# PrcB C-terminal domain (Paenibacillus): minibinder interface notes

The target is a PrcB C-terminal domain-containing protein from Paenibacillus, possibly one domain of it. The binder is a 63-residue minibinder.

Target sequence: MDRNNRFRALFPGTGGLQHADPAPLRHLSIGIEPLNQEVNRVVIRAEAPHPGYGIRVMGIYFSGGRALIYVEAVRPDPSVMHPQVISAVQTVTYIDNTYTPLFPPEYEKYISPWI

Starting binder sequence: EEKVTGISLSYGKSKKILQINLYAEDGSVLKRFKIKDASPAFAEEMQELKDEYLKKHGFLELQ

Co-folded model of the target and the binder:
């Protein structure tokens, strides 16, 4: 009951999932670096339209040995001008090493699935 | 639920807020810390301190 209520609060209908939108980020990727015997340092990387953007983790859903990572773009400060140069952005999260970090399936178009 | 299973750090340039979320095994947020007026340099320092702490202690209580 409490677990189900907390899960619904993290993923309230399609509206909550829609608000965790990676756009306009592209080429999302996950790097996994062992930090110690219990914790992985998980680096989430993407390309942004210009250096004013960032990336942040909106939520993590743990199920079946997987950690589904929901991300969004951090929008630039609208009062600051930025060169229009494609830029790398990244953020770090830390996840118990018994879980495999993955993006949710709806992020397929933002990942680099080719090659 | 009381055990930390994940930690995320996010820095918002527009509002200069550093946010740290601690996640339980069921995916709920156990604790959320918002540090207002955080400079980019402070956010980077906090990242380095969290790396050092978690490398040594795992998900044990912070500080």
């Amino acid at each position: 009951m409490d677990r189900n209520n907390r899960f619904r609060a993290l993923f309230p209908g399609t509206g909550g999932l829609q608000h965790a939108d990676p756009a306009p980020l592209r080429h999302l990727s996950i790097g996994i670096e062992p930090l110690n015997q219990e914790v992985n340092r998980v680096v989430i990387r993407a390309e942004a339209p210009h250096p004013g953007y960032g990336i942040r983790v909106m939520g993590i859903y743990f199920s079946g040995g997987r950690a589904l990572i929901y991300v969004e773009a951090v929008r630039p400060d609208p009062s600051v001008m930025h060169p229009q140069v494609i830029s790398a952005v990244q953020t770090v999260t830390y996840i118990d090493n018994t879980y495999t970090p993955l993006f949710p399936p709806e992020y397929e178009k933002y990942i680099s699935p080719w090659i | 639920e009381e055990k930390v299973t994940g930690i995320s750090l996010s820095y918002g340039k527009s509002k200069k807020i550093l946010q740290i979320n601690l996640y339980a095994e069921d995916g709920s947020v156990l604790k959320r810390f918002k540090i207002k007026d955080a400079s980019p340099a402070f956010a980077e320092e906090m990242q380095e301190l969290k790396d050092e702490y978690l490398k040594k202690h795992g998900f044990l209580e912070l500080q």

Every structure here, and every effect on binding, was computed by a structure prediction model; none was measured in a laboratory.

The site is mostly a sheet surface on the target: L35 to R41, I55 to F62 and T91 to D96, with Y99 in a nearby loop. In the starting model, the binder's first strand paired with the target's 91–96 strand, and its helix lay across target L35, R41 and Y94. Each candidate below was compared with the current lead, the best design up to that point.

## First strand and helix face

The first candidate combined G6Y + K55Y. G6, on the first strand, only grazed target F62, Y94 and I95. K55, on the helix, covered target L35 and made a backbone hydrogen bond to N36. The pair is expected to be a much weaker binder, and the lead stayed unchanged. The model found no reliable placement for it, so there are no new contacts to read. Two bulky aromatic rings may simply have been too large here, but the two mutations cannot be separated.

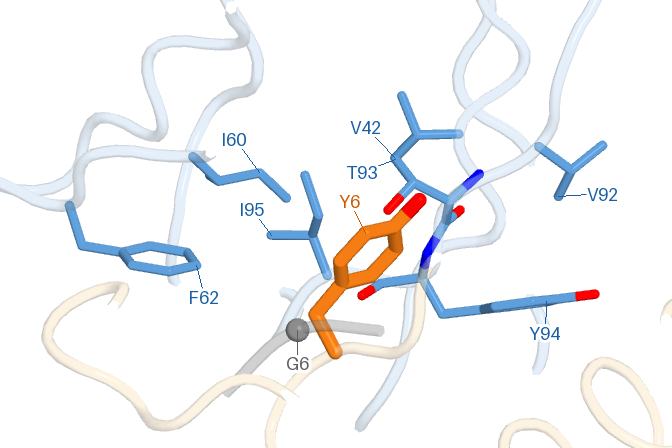
G6Y laid onto the earlier design's pose, with the old side chain in gray, the new one in orange and target residues in blue, including F62, Y94 and I95. The close-ups each come from a single predicted structure, whose polar contacts are dashed; the text counts only contacts that most of the models share.

The next candidate was V29L + K50I. V29 sat in a loop away from the target, while K50, on the helix, brushed target Y94. The modelled interface neither improved nor deteriorated appreciably, and the mutations were not kept. I50 settled more firmly against Y94, but D51 lost its packing against target R41, which may have cancelled the gain.

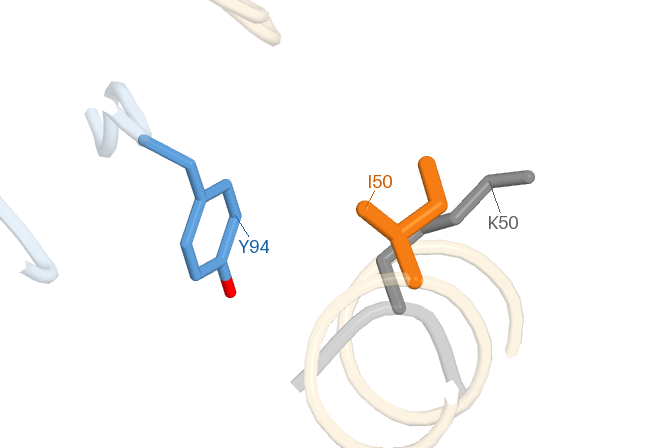
K50I on the binder's helix, beside target Y94.

G6A + R32Q returned to the first strand. G6 still had only light contacts, and R32 touched nothing on the target. This candidate is expected to be a stronger binder and became the current lead. A6 now sat against target F62 and I95, while Q32 remained clear of the target. A small methyl group probably suits this nonpolar spot, though R32Q was never tested separately.

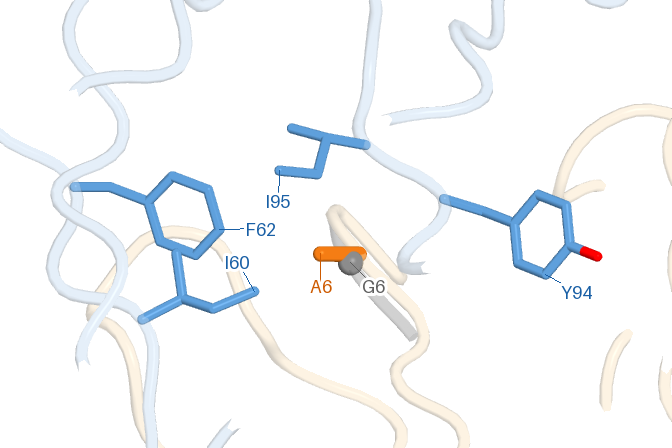
G6A on the first strand, near target I60, F62, Y94 and I95.

## C-terminal loop, strand centre and helix

G58L + F59V changed neighbouring residues in the loop after the helix. G58 lightly touched target N36, E38 and V39; F59 covered V39, Y94, I95 and D96. The combination is predicted to be very harmful and was dropped. V59 lost all steady contact, and K55 lost its backbone bond to N36. Valine is probably too small to replace the phenylalanine ring, although L58 may have contributed.

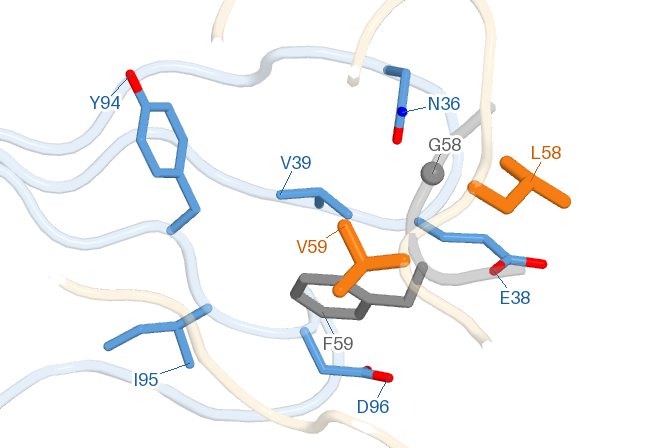
G58L and F59V in the C-terminal loop, near target N36, E38, V39, Y94, I95 and D96.

L9K + D26Q came next. L9, in the middle of the first strand, rested on target Y94 and made a backbone hydrogen bond to T91; D26 had no steady contact. This was a far poorer predicted binder, and the lead stood. The model gave no dependable pose. A charged lysine is likely a poor replacement for a leucine against an aromatic ring.

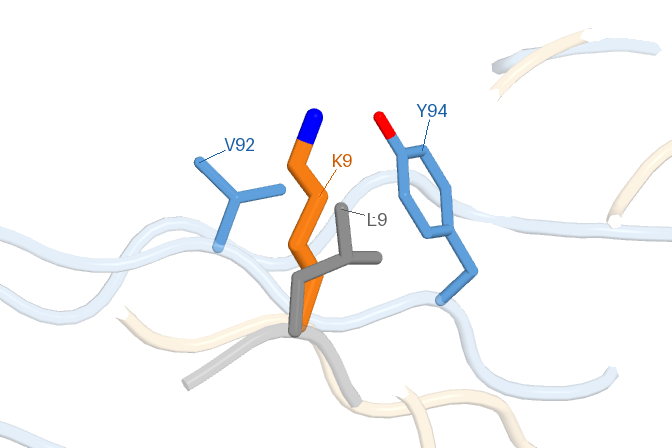
L9K on the first strand, near target V92 and Y94.

K50E + L60V paired the helix residue resting on target Y94 with a loop residue that only skimmed E38. The mutations are predicted to destabilize the complex severely, and neither was carried forward. Again there was no trustworthy pose. A negative charge may suit the face of Y94 badly, but the model does not show which mutation mattered.

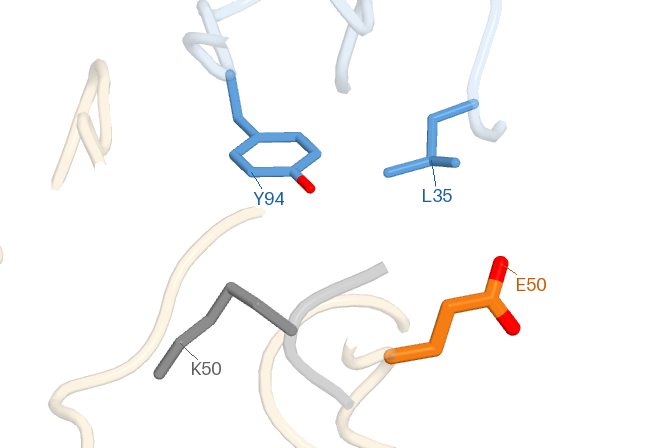
K50E laid onto the earlier design's pose, near target L35 and Y94.

## Helix face over Y94

K50L + L54M altered two helix positions. K50 lay against target Y94, as did L54, which also made a backbone hydrogen bond to N36. The pair is predicted to be helpful, and both mutations entered the current lead. L50 stayed on Y94, while M54 kept its earlier contacts and added V39. The likely benefit is more nonpolar cover, shared between the two positions.

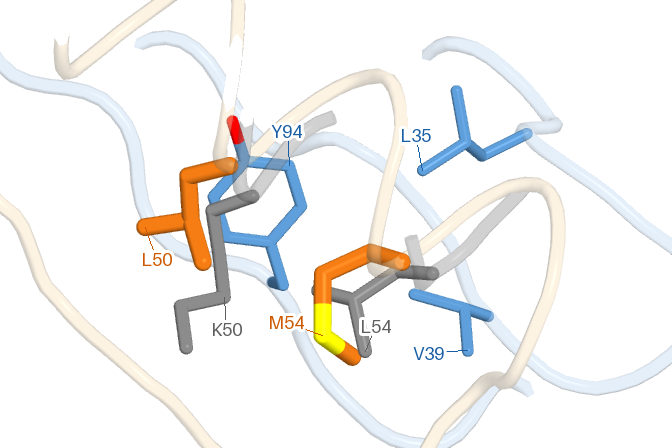
K50L and L54M on the helix, near target L35, V39 and Y94.

N21A + G58L brought the loop leucine back with a different partner. N21, on the second strand, barely reached target V57, and G58 had its usual light contacts with N36, E38 and V39. This candidate is expected to be a much weaker binder and was set aside. L58 pressed on E38, and the backbone bond to N36 shifted from K55 to H57. A bulky side chain at 58 may disturb the end of the helix, though N21A was also present.

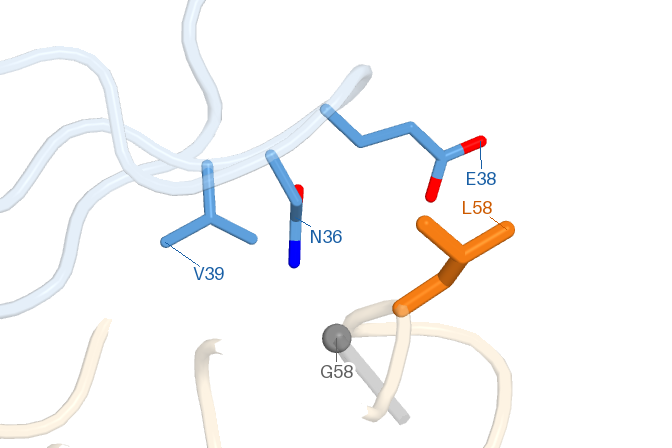
G58L in the C-terminal loop, near target N36, E38 and V39.

A6G + L50I changed two positions already in the lead. A6 rested on target I95 and L50 on Y94. The modelled interface deteriorated sharply, so the lead was retained. G6 fell back to glancing contacts, I50 still covered Y94, and E51's predecessor, D51, lost its packing on R41. Losing the alanine methyl is a plausible cause, but not an isolated one.

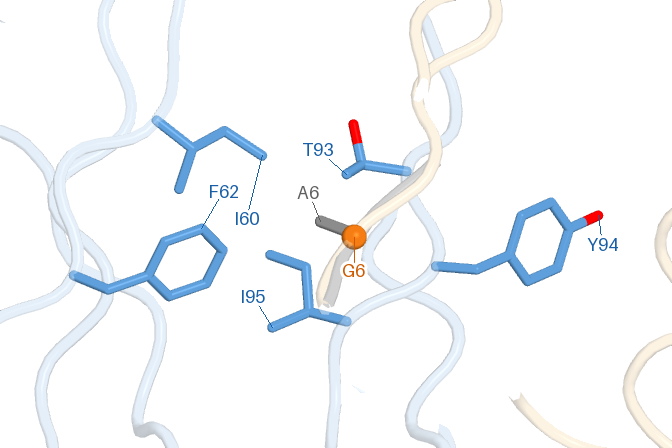
A6G on the first strand, near target I60, F62, T93, Y94 and I95.

## Strands beside R56

S10D + Q19E placed acids on two neighbouring binder strands. S10 touched target R56 and hydrogen-bonded to T91; Q19 barely met R56. Together they are predicted to stabilize the complex, and they became part of the current lead. E19 formed a salt bridge with R56, while D10 kept its earlier contacts and added a hydrogen bond to the backbone of V57. Opposite charge probably helps here.

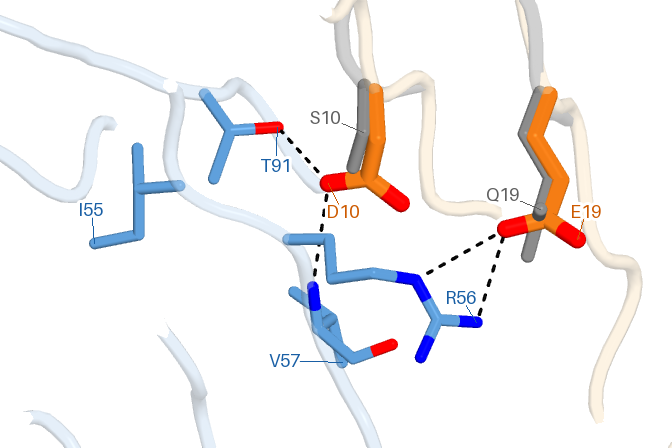
S10D and Q19E on the first two strands, near target I55, R56, V57 and T91.

I7T + D10Y + H57F followed. I7 paired with target Y94 through its backbone, D10 had the contacts just described, and H57 lightly touched E38. The trio is a poorer predicted binder and was not adopted. T7 kept its backbone pairing, and F57 gained nothing new. Y10 lay against R56 and V74 but lost the hydrogen bonds to V57 and T91. Replacing the acid is the clearest loss, though not proven to be the cause.

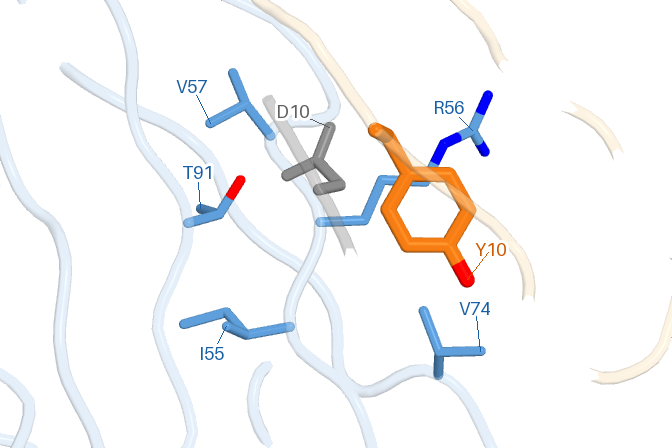
D10Y on the first strand, near target I55, R56, V57, V74 and T91.

A6I + I7V altered adjacent strand residues. A6 rested on target I95, and I7 held its backbone pairing with Y94. The change is predicted to be strongly harmful, and the lead remained as it was. I6 reached I60 and F62, and V7 even gained a backbone bond to T93, but T5 lost its packing on F62 and Y99. The larger side chain at 6 may have crowded its neighbours.

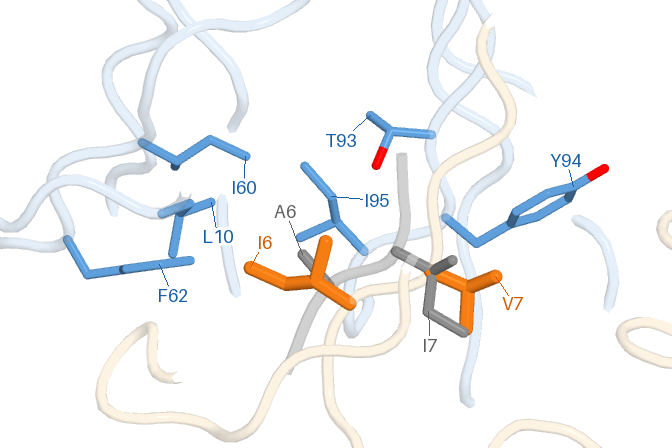
A6I and I7V on the first strand, near target I60, F62, T93, Y94 and I95.

## Helix near R41 and the outer loop

K34I + D51E + K55R joined a residue remote from the target to two on the helix. D51 made a salt bridge with target R41 and a hydrogen bond to Y94; K55 covered L35 and bonded to N36 through its backbone. The modelled interface improved, and all three mutations were carried forward. E51 preserved D51's contacts and R55 stayed on L35, although its backbone bond to N36 disappeared. The contacts do not clearly explain the gain.

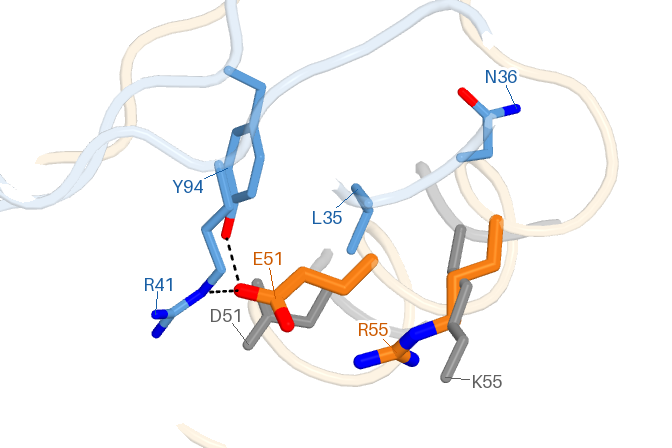
D51E and K55R on the helix, near target L35, N36, R41 and Y94.

A24G + E51V tested a loop residue grazing target F62 and the helix acid paired with R41. This is expected to be a far weaker binder, and the lead was left alone. V51 still touched Y94 but lost both the salt bridge and the hydrogen bond; G24 touched F62 as lightly as before. An uncharged side chain cannot pair with R41, a likely contributor.

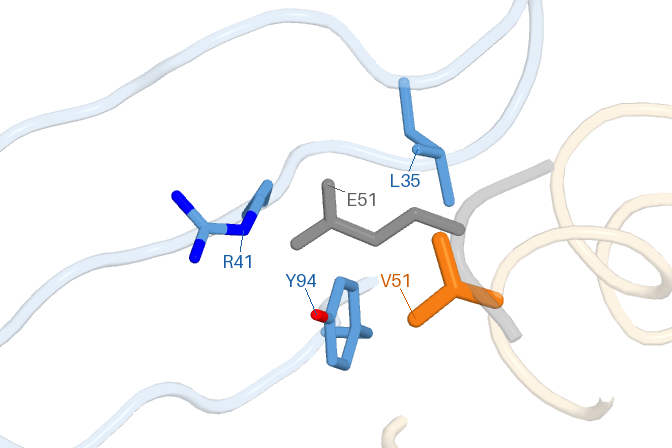
E51V on the helix, near target L35, R41 and Y94.

T5P + E25D + H57F came next. T5 covered target F62 and Y99 and paired with D96 through its backbone; E25 hydrogen-bonded to Y99; H57 skimmed N36 and E38. The set is predicted to be severely destabilizing and was rejected. P5 kept F62 and the D96 pairing but lost Y99, D25 lost its bond to Y99, and F57 lost contact. The shorter acid may no longer reach Y99, but these losses do not identify a single cause.

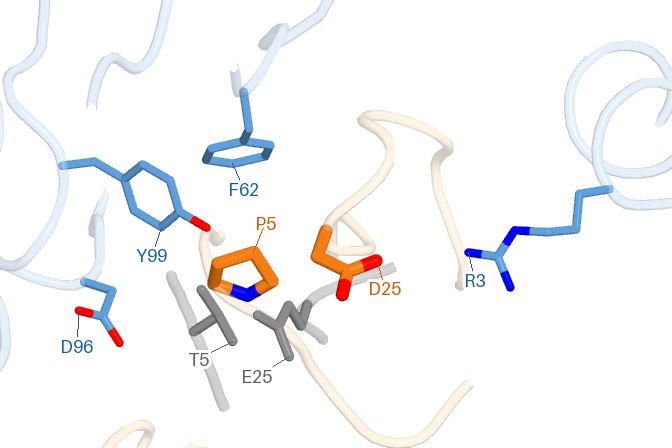
T5P and E25D, near target F62, D96 and Y99.

E19S + L50F changed the acid bridging target R56 and the helix leucine, which now only lightly touched Y94. It was a much poorer predicted binder, leaving the lead in place. S19 lost the salt bridge, and F50 made no steady contact. Losing the charge opposite R56 probably hurt, but F50 may have too.

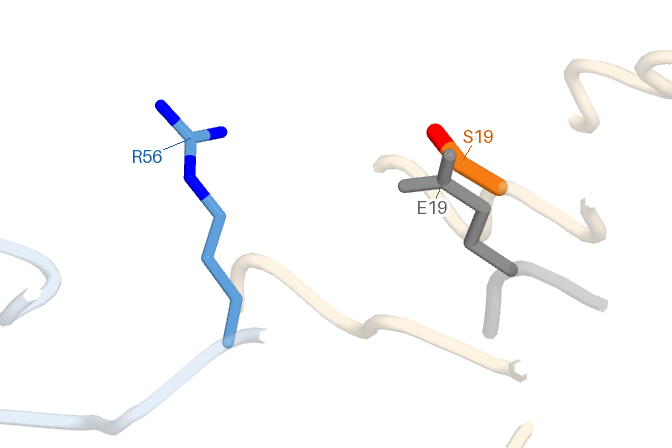
E19S on the second strand, beside target R56.

E25K + Q47E swapped charge at two sites. E25 hydrogen-bonded to and covered target Y99; Q47, on the helix, rested on V92. The pair is predicted to be harmless, with no real gain, so it was not kept. K25 lost its bond to Y99, while E47 stayed on V92 and gained a salt bridge with R41. The new charge pair may have offset the lost contact.

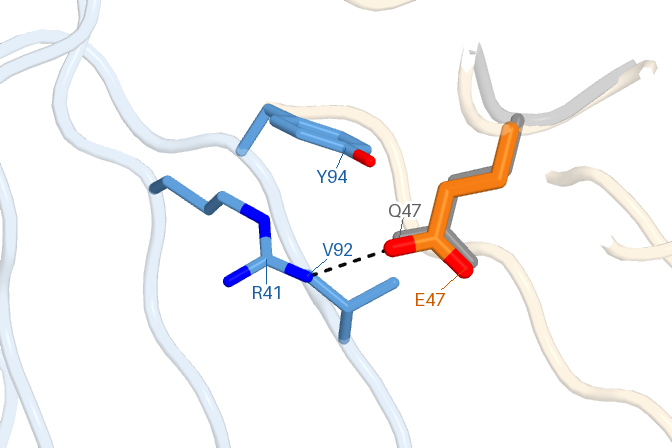
Q47E on the helix, near target R41, V92 and Y94.

## The final design

The best design was therefore the lead formed by K34I + D51E + K55R, on top of G6A + R32Q, K50L + L54M and S10D + Q19E. It is expected to be a far stronger binder than the start, with a confidently modelled interface.

Final binder sequence: EEKVTAISLDYGKSKKILEINLYAEDGSVLKQFIIKDASPAFAEEMQELLEEYMRKHGFLELQ

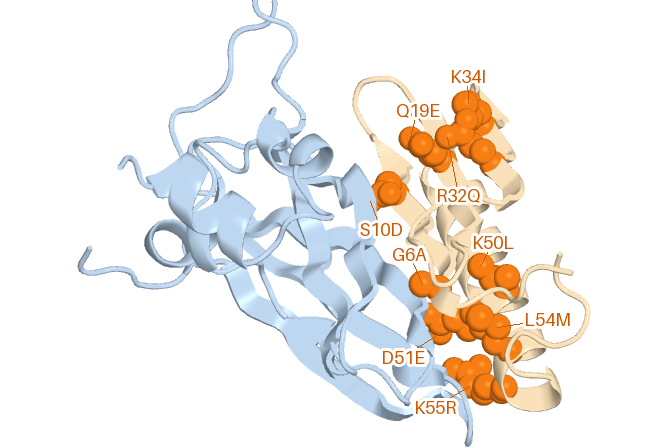
The whole final complex, with the target in pale blue, the binder in pale orange and the side chains that differ from the start as orange spheres.

## What this target wants from a binder

The predictions favor a first strand that pairs with target residues 91–96, with a small alanine at 6; glycine, tyrosine and isoleucine there all appeared in weaker candidates. Leucine suits position 9, and lysine is best avoided. Acids at 10 and 19 suit target R56, and an acid at 51 suits R41.

Over Y94, leucine at 50 with methionine at 54 is favored. Lysine and isoleucine at 50 looked similar in an early comparison, while glutamate and phenylalanine came with large losses. Keep glycine at 58 and phenylalanine at 59. Positions 25 and 47 tolerated a joint change. Most mutations were tested in combination, so these preferences are leads to test, not settled rules.